# How an antibody Fv meets a Cellulomonas integrase domain

The starting design was an antibody Fv set against the strands and an adjoining loop of its target, an AP2-like integrase N-terminal domain-containing protein from Cellulomonas. All structures and binding outcomes here came from computational prediction, not measurement.

Target: MSPKPLARQRADGGVTYQVKWRLGGTRAGAWASESFTSERAAQRFCLDVEDAGMQWPDGWVKGQGYVQAVEPAAPVTTYADVAA

Starting design: VH: DVQLQESGPSLVKPSQTLSLTCSVTGDSVTSEDWSWIRKFPGNRLEYMGFVSKEGEAYYNPSLKSRISITRDTSKNQYYLDLNSVTTEDTATYYCANGDLDYWGQGTLVTVSA VL: DIVLTQSPATLSVTPGNSVSLSCRASQSVDFDLHWYQQKSHESPRLLIKYANTLESGIPSRFSGSGSGTDFTLSINSVETEDFGMYFCQQDDSSISTFGGGTKLEIK

Folding the sequences together gives this model.
Amino acid sequence: MSPKPLARQRADGGVTYQVKWRLGGTRAGAWASESFTSERAAQRFCLDVEDAGMQWPDGWVKGQGYVQAVEPAAPVTTYADVAA
Amino acid sequence: DVQLQESGPSLVKPSQTLSLTCSVTGDSVTSEDWSWIRKFPGNRLEYMGFVSKEGEAYYNPSLKSRISITRDTSKNQYYLDLNSVTTEDTATYYCANGDLDYWGQGTLVTVSA
Amino acid sequence: DIVLTQSPATLSVTPGNSVSLSCRASQSVDFDLHWYQQKSHESPRLLIKYANTLESGIPSRFSGSGSGTDFTLSINSVETEDFGMYFCQQDDSSISTFGGGTKLEIK
Repeated sequence: MSPKPLARQRADGGVTYQVKWRLGGTRAGAWASESFTSERAAQRFCLDVEDAGMQWPDGWVKGQGYVQAVEPAAPVTTYADVAA
Repeated sequence: DVQLQESGPSLVKPSQTLSLTCSVTGDSVTSEDWSWIRKFPGNRLEYMGFVSKEGEAYYNPSLKSRISITRDTSKNQYYLDLNSVTTEDTATYYCANGDLDYWGQGTLVTVSA
Repeated sequence: DIVLTQSPATLSVTPGNSVSLSCRASQSVDFDLHWYQQKSHESPRLLIKYANTLESGIPSRFSGSGSGTDFTLSINSVETEDFGMYFCQQDDSSISTFGGGTKLEIK
């Protein structure tokens, strides 16, 4: 099952986006979840989960996000980046 | 698009083994989990179990050790075997994927002497 | 086992009116509650995933709400093709369970 952001309305009227998935992408896997206040951040995280084989993305800590701040080499802009 | 088709006998005698096949097209049997569900007379649905994409089977405890779900990756099929059936096993049997968004047509199996 | 209790068992409605169907879980299932429609001689059809997420191709008159133990399927302005059985399904456990169903019929 590919993850999607699930919109949840808070009591104060704000919106939270939950990403929920089975670890390993199988019914036998445990449920995992993460919450976001930004839909775009949740959508990006869904892609990271898929890229990680439906596991937690490397370097991500639940509730904190990516905590290993090793600055990657600046990427070279590609045609795919420009066309977006 | 994914298509699922149940096949097997429509009549089984008590104490025999009910054996059904699900043929999967449009997806590999190794790419998802695959489920068996049955609907009894009176519209009660029961989730019977599944075989995972890794090939491990998981069963509803209510079926105890009477159930076996297996697959054949070369035929792109998976199977239900239900041992020692009684008339209470009369139901329409469905195959479905793990997310239950693709279902077969269902096949009625009657258990009768 | 997580028991899902659907009510009412039968709901009679005149086309054009709106209805709500209830599903209650014996313990919390978080948001892992899905709704299916089954018409006579057809297989179940997924309508709503994760309590409130409408499946692609399902008319917008269908909506879902709830979390934990209390869930509702709402149909705004029922159409003649909506009559049939409706089931809720919990997916919190790897072995799922279904509610007993609500029959939606013409009044």

Binder residues are marked HC (heavy chain) or LC (light chain), and unprefixed residues belong to the target. Numbering runs sequentially along each chain rather than following an antibody scheme.

The heavy chain held the target loop from G24 to A28. Its R27 was surrounded by HC D33, HC Y47, HC F50 and HC G98, along with LC D91 and LC S94. The light chain also covered the strands, where LC D30 and LC D32 formed salt bridges with K20, LC F31 rested against R8, and LC Y50 lay against M1, L6 and W31.

## The heavy chain's edges

The first design carried HC D99E in CDR-H3, and its predicted binding was about equivalent to the start's. Both acids leaned on M1, so the extra methylene found nothing new, while LC Y50 lost contact with W31. The start remained the current lead.

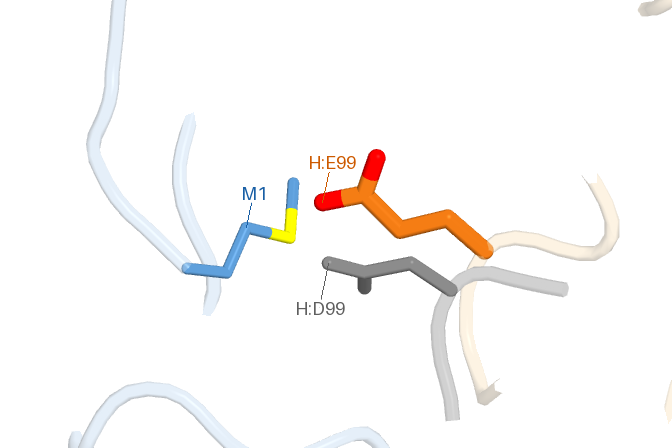
HC D99E beside target M1, with the old side chain gray, the new one orange and the target blue. These views use one predicted model apiece and draw its polar contacts as dashes; the text goes by what most predictions agree on, which may be fewer bonds.

HC Y58N, in CDR-H2, put predicted affinity in the improved class. The tyrosine had rested on A28, which the smaller asparagine only grazed. Elsewhere, LC D32 gained packing against K20, LC Y50 left W31, and LC N52 lost its hydrogen bonds to A7 and R8. These contacts did not readily explain the gain, but the ring appeared dispensable. This design became the current lead.

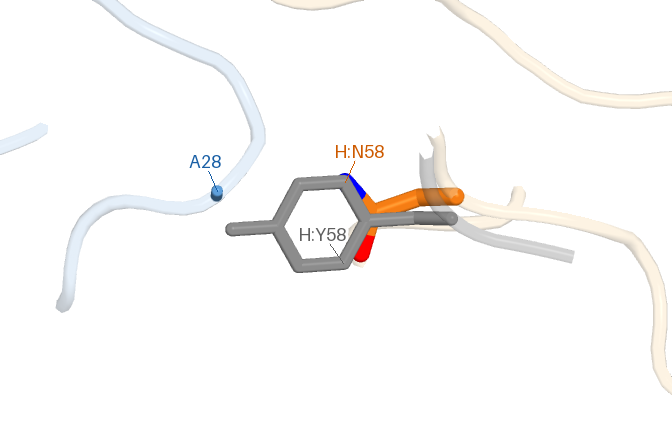
HC Y58N next to target A28.

## Around the target's N-terminus and first strand

HC D99M with LC F31Y seemed highly unfavorable to predicted binding when placed in the current lead. The original residues had contacted M1 and R8, respectively, and the new design could not be placed reliably on the target. The cause could have been the lost acid near a basic surface, the added hydroxyl in CDR-L1, or both.

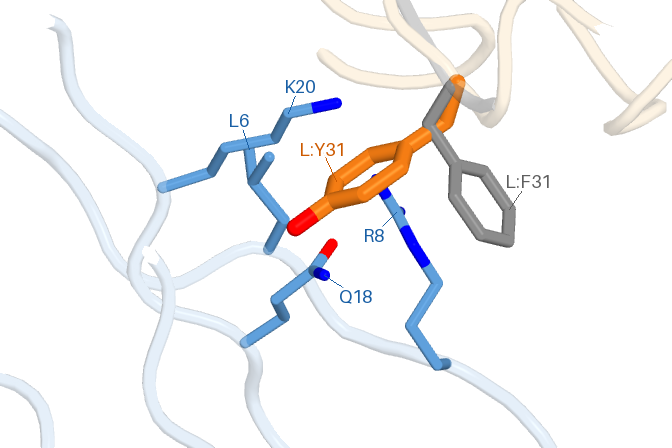
LC F31Y overlaid on the earlier design's pose, with target L6, R8, Q18 and K20.

As long as LC F31L and LC S94D were both included, the binder was expected to fall far short of the current lead. One edit replaced the ring against R8 with a branched side chain, and the other put a charge where the CDR-L3 backbone bonded to R27. No dependable pose emerged, and neither edit could be singled out.

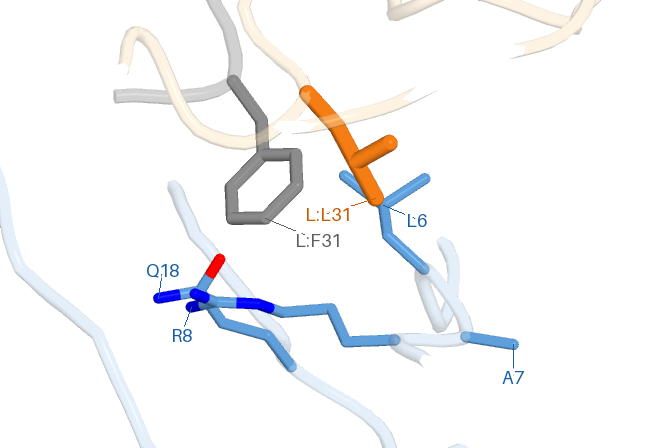
LC F31L among target L6, A7, R8 and Q18.

With LC Y50P in CDR-L2, the binder roughly matched the current lead in predicted affinity. Proline hardly reached L6, where tyrosine had packed, but LC F31 picked up that contact and the LC S93 backbone bonded to R27. Those gains may have offset the losses, which included HC D99 against M1 and LC D32 packing against K20. The edit was not kept.

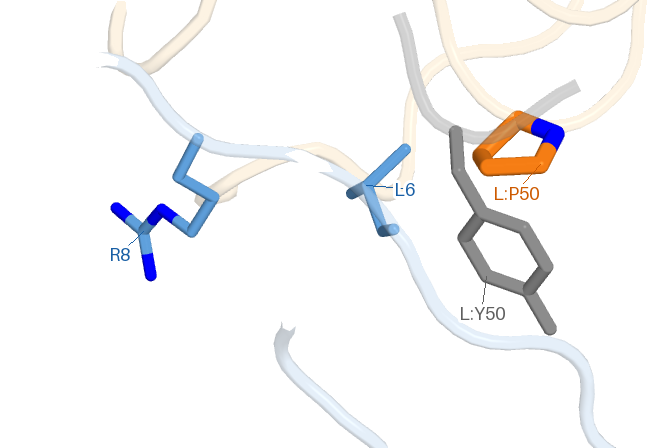
LC Y50P near target L6 and R8.

After HC D99L and LC S93Y, modelled binding moved sharply downward from the current lead. HC D99 had touched M1, and the LC S93 backbone had bonded to R22, but the new contacts could not be assigned with confidence. Both hydrophobic replacements of HC D99 had now fared badly, hinting at a preference for an acid, though each came with another edit.

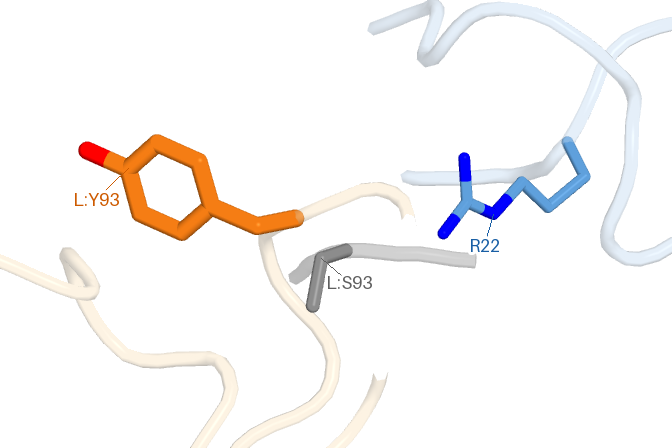
LC S93Y superimposed on the earlier design's pose beside target R22.

## The pocket around the target loop

HC D33S, in CDR-H1, was predicted to bind far more weakly than the current lead. The aspartate had nestled against T26 and R27, hydrogen-bonding to T26 and to the R27 backbone. With serine, no convincing binding mode remained. The shorter, neutral side chain probably lacked the reach and charge needed to hold this loop.

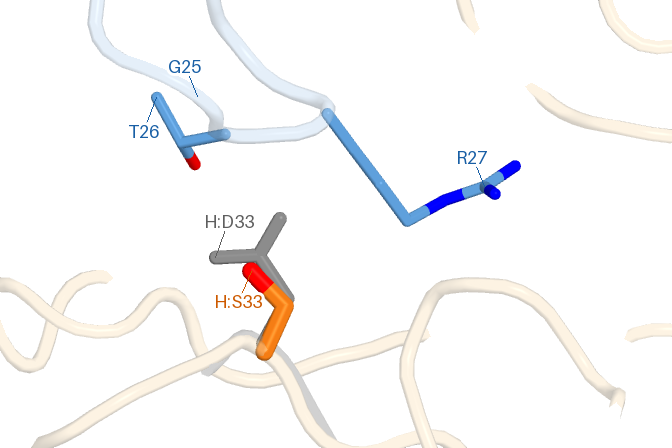
HC D33S laid onto the earlier design's pose, with target G25, T26 and R27.

Predicted affinity for LC S94G was compromised relative to the current lead. The backbone hydrogen bond to R27 survived, so the contacts gave no explanation. Glycine may have loosened CDR-L3, making its bound shape more costly to adopt.

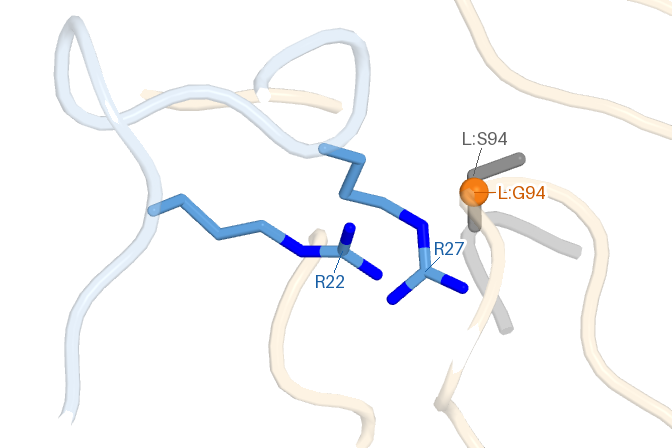
LC S94G alongside target R22 and R27.

Placed in the current lead, LC Y50R and LC S96Q appeared very unfavorable to modelled binding. The arginine traded packing against L6 for a hydrogen bond to the K20 backbone, and the glutamine bonded to R27, which serine had only brushed. Meanwhile, R27 lost its bonds to HC Y47 and HC G98, and LC D32 came away from W31. The new polar contacts seemingly displaced a better arrangement, and extra positive charge may have suited these basic strands poorly.

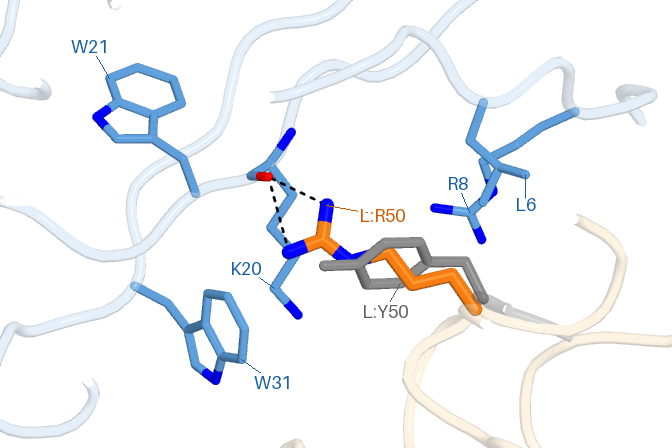
LC Y50R with target L6, R8, K20, W21 and W31.

With HC S52N and HC G98S included, the binder was expected to underperform the current lead. HC position 52 stayed at the fringe of T26, and HC position 98 kept its backbone bond to R27. Farther off, LC N52 regained its bond to R8, but HC F50 lost A28 and LC K49 came close to the similarly charged K4. Lost packing and repulsion could account for the decline, though neither edit was tested alone.

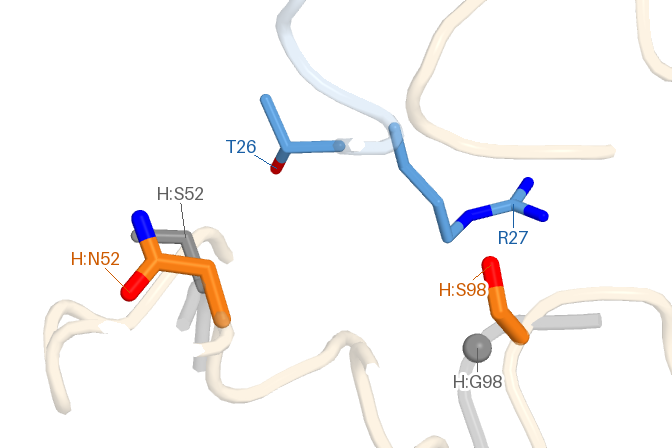
HC G98S and HC S52N around target T26 and R27.

With LC S93D in place, the binder about equalled the current lead in the prediction, and the edit was not retained. Aspartate made the same backbone bond to R22 as serine, with no new salt bridge. Simply putting an acid near an arginine did not make them pair.

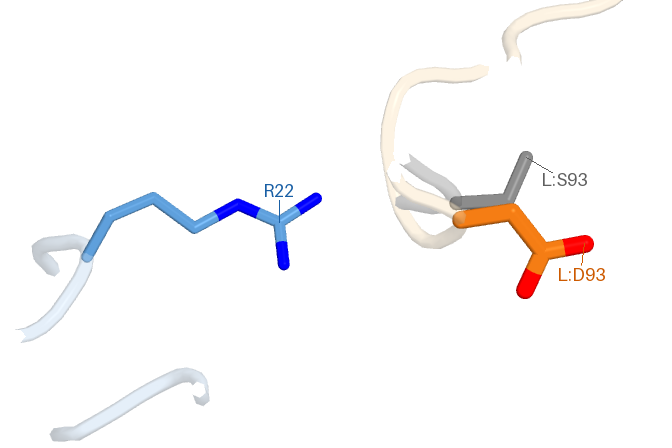
LC S93D next to target R22.

Computed binding fell far below the current lead after HC D33S and LC S96F. This design removed the carboxylate holding T26 and R27 and put a bulky ring where serine had skimmed R27. Its placement was uncertain. HC D33S alone had already caused a large drop, so the phenylalanine evidently offered no rescue, but its own effect remained unknown.

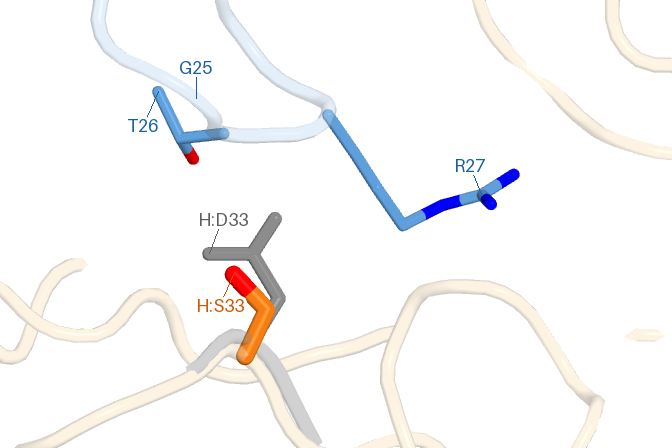
HC D33S mapped onto the earlier design's pose near target G25, T26 and R27.

HC E54R with LC F31P came out weaker than the current lead in predicted binding. The glutamate had scarcely met T26, whereas the arginine bonded to the G24 backbone, a contact that HC K53 lost. HC S52 settled against T26, but HC D33 lost its hydrogen bond there and HC D99 left M1. On the strands, proline contacted L6 and K20 instead of R8. The disturbed grip on the target loop was a plausible cause, although proline could also have strained CDR-L1.

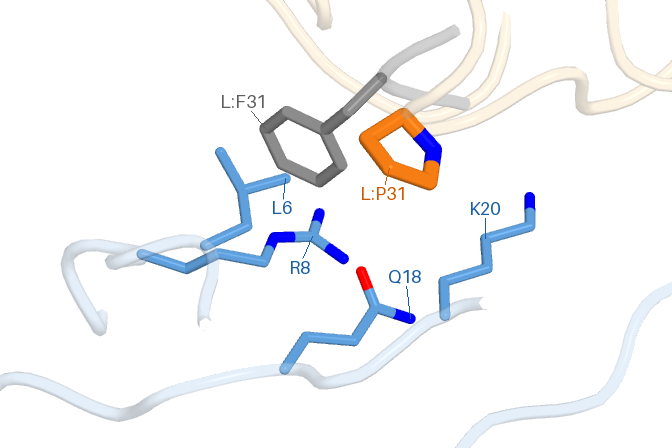
LC F31P among target L6, R8, Q18 and K20.

HC D33W left predicted affinity severely compromised compared with the current lead, and yielded no trustworthy pose. Tryptophan offered plenty of surface but no carboxylate for T26 and the R27 backbone, and it probably crowded the loop. Together with the serine result, this suggested that the acid itself mattered.

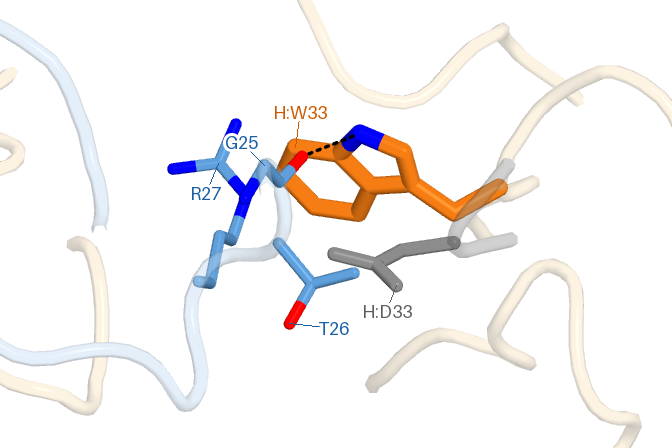
HC D33W overlaid on the earlier design's pose, with target G25, T26 and R27.

## The strand face at K20 and W31, and the neighboring loop

LC D32N and LC D92L together seemed favorable to predicted binding when placed in the current lead, where both aspartates had formed salt bridges with K20. The asparagine hydrogen-bonded to K20 instead and stayed against W31, while the leucine preserved backbone bonds to R22 and W31. W31 also gained packing from LC Y50 and a backbone bond from LC D91, which gave up its salt bridge with R27.

Closer engagement of W31 may have outweighed the lost charge pairs, since burying an acid means paying to strip away its water. The edits were not separated, and both were carried into the current lead.

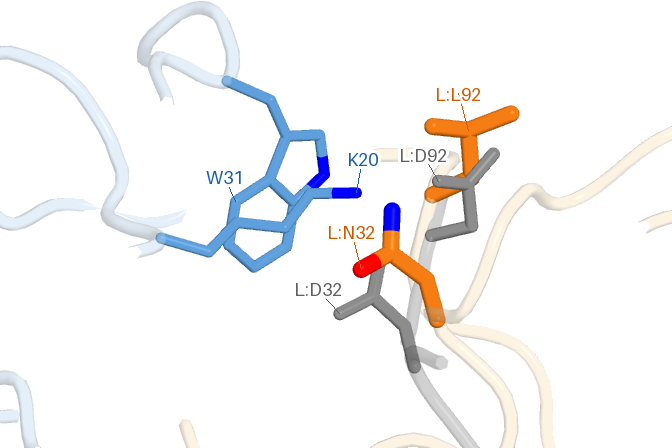
LC D92L and LC D32N beside target K20 and W31.

As long as it included LC F31V and LC N32L, the binder was predicted to outbind the current lead. Valine lay against K20, whereas phenylalanine had lain against R8. Leucine gave up the hydrogen bond to K20 and packed against both K20 and W31. LC D91 gained salt bridges with R22 and R27, and the LC S93 backbone bonded to R27.

Lysine has a long hydrocarbon stem below its charged tip, and next to W31 that stem probably offered a good patch for aliphatic side chains. The gain belonged to the pair, and this design became the current lead.

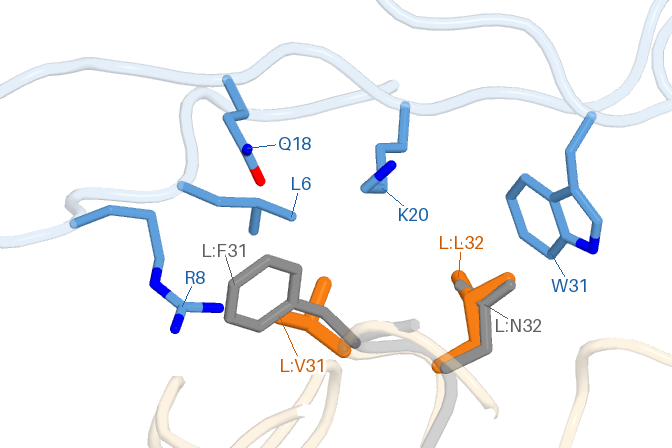
LC N32L and LC F31V with target L6, R8, Q18, K20 and W31.

With HC D33E in place, the binder roughly matched the current lead in modelled affinity. Glutamate reproduced the aspartate's contacts with T26 and R27, supporting the idea that the carboxylate mattered more than its exact reach. R27 gained a salt bridge from HC D99 and a hydrogen bond from LC S96 but lost its bond to HC G98. HC K53 also let go of G24, and LC Y50 of W31. These exchanges apparently balanced, and the edit was not kept.

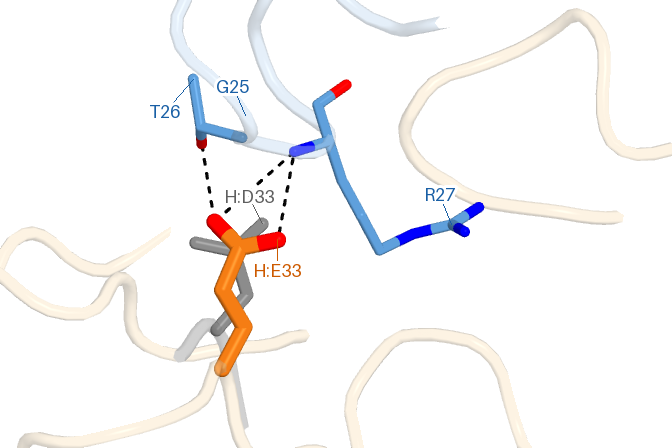
HC D33E against target G25, T26 and R27.

## The interface as a whole

The best design combined HC Y58N, LC F31V, LC D32L (reached by way of asparagine) and LC D92L. It was predicted to bind far better than the start, and its interface was modelled with confidence.

Final design: VH: DVQLQESGPSLVKPSQTLSLTCSVTGDSVTSEDWSWIRKFPGNRLEYMGFVSKEGEANYNPSLKSRISITRDTSKNQYYLDLNSVTTEDTATYYCANGDLDYWGQGTLVTVSA VL: DIVLTQSPATLSVTPGNSVSLSCRASQSVDVLLHWYQQKSHESPRLLIKYANTLESGIPSRFSGSGSGTDFTLSINSVETEDFGMYFCQQDLSSISTFGGGTKLEIK

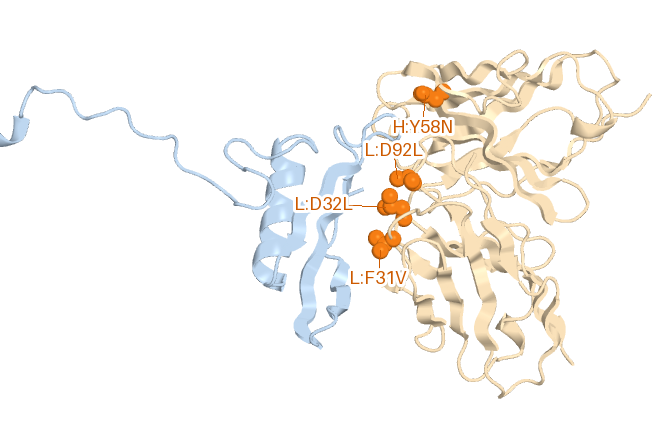
The whole final complex, with the target pale blue, the binder pale orange and side chains that differ from the start shown as orange spheres.

At the target loop, the predictions favored a mostly polar pocket around R27. HC position 33 needed an acid, with aspartate and glutamate about equal. HC Y47, HC F50, LC D91 and the backbones of HC G98, LC S93 and LC S94 completed the pocket, while HC K53 held the backbone of G24 and G25. Nearby, asparagine was preferred to tyrosine at HC position 58.

On the strands, the predictions favored aliphatic side chains at LC positions 31 and 32, covering K20 and W31, in combination with leucine at LC position 92. Charge pairing remained where LC D30 met K20 and LC D91 met R22 and R27, so even this basic target did not call for acids everywhere.

The clearest things to avoid were serine or tryptophan at HC position 33 and glycine at LC position 94. Less certainly, because the evidence came from paired edits, the predictions also disfavored hydrophobic replacements for HC D99 and long polar side chains that gained hydrogen bonds while disrupting the existing hold on the target loop.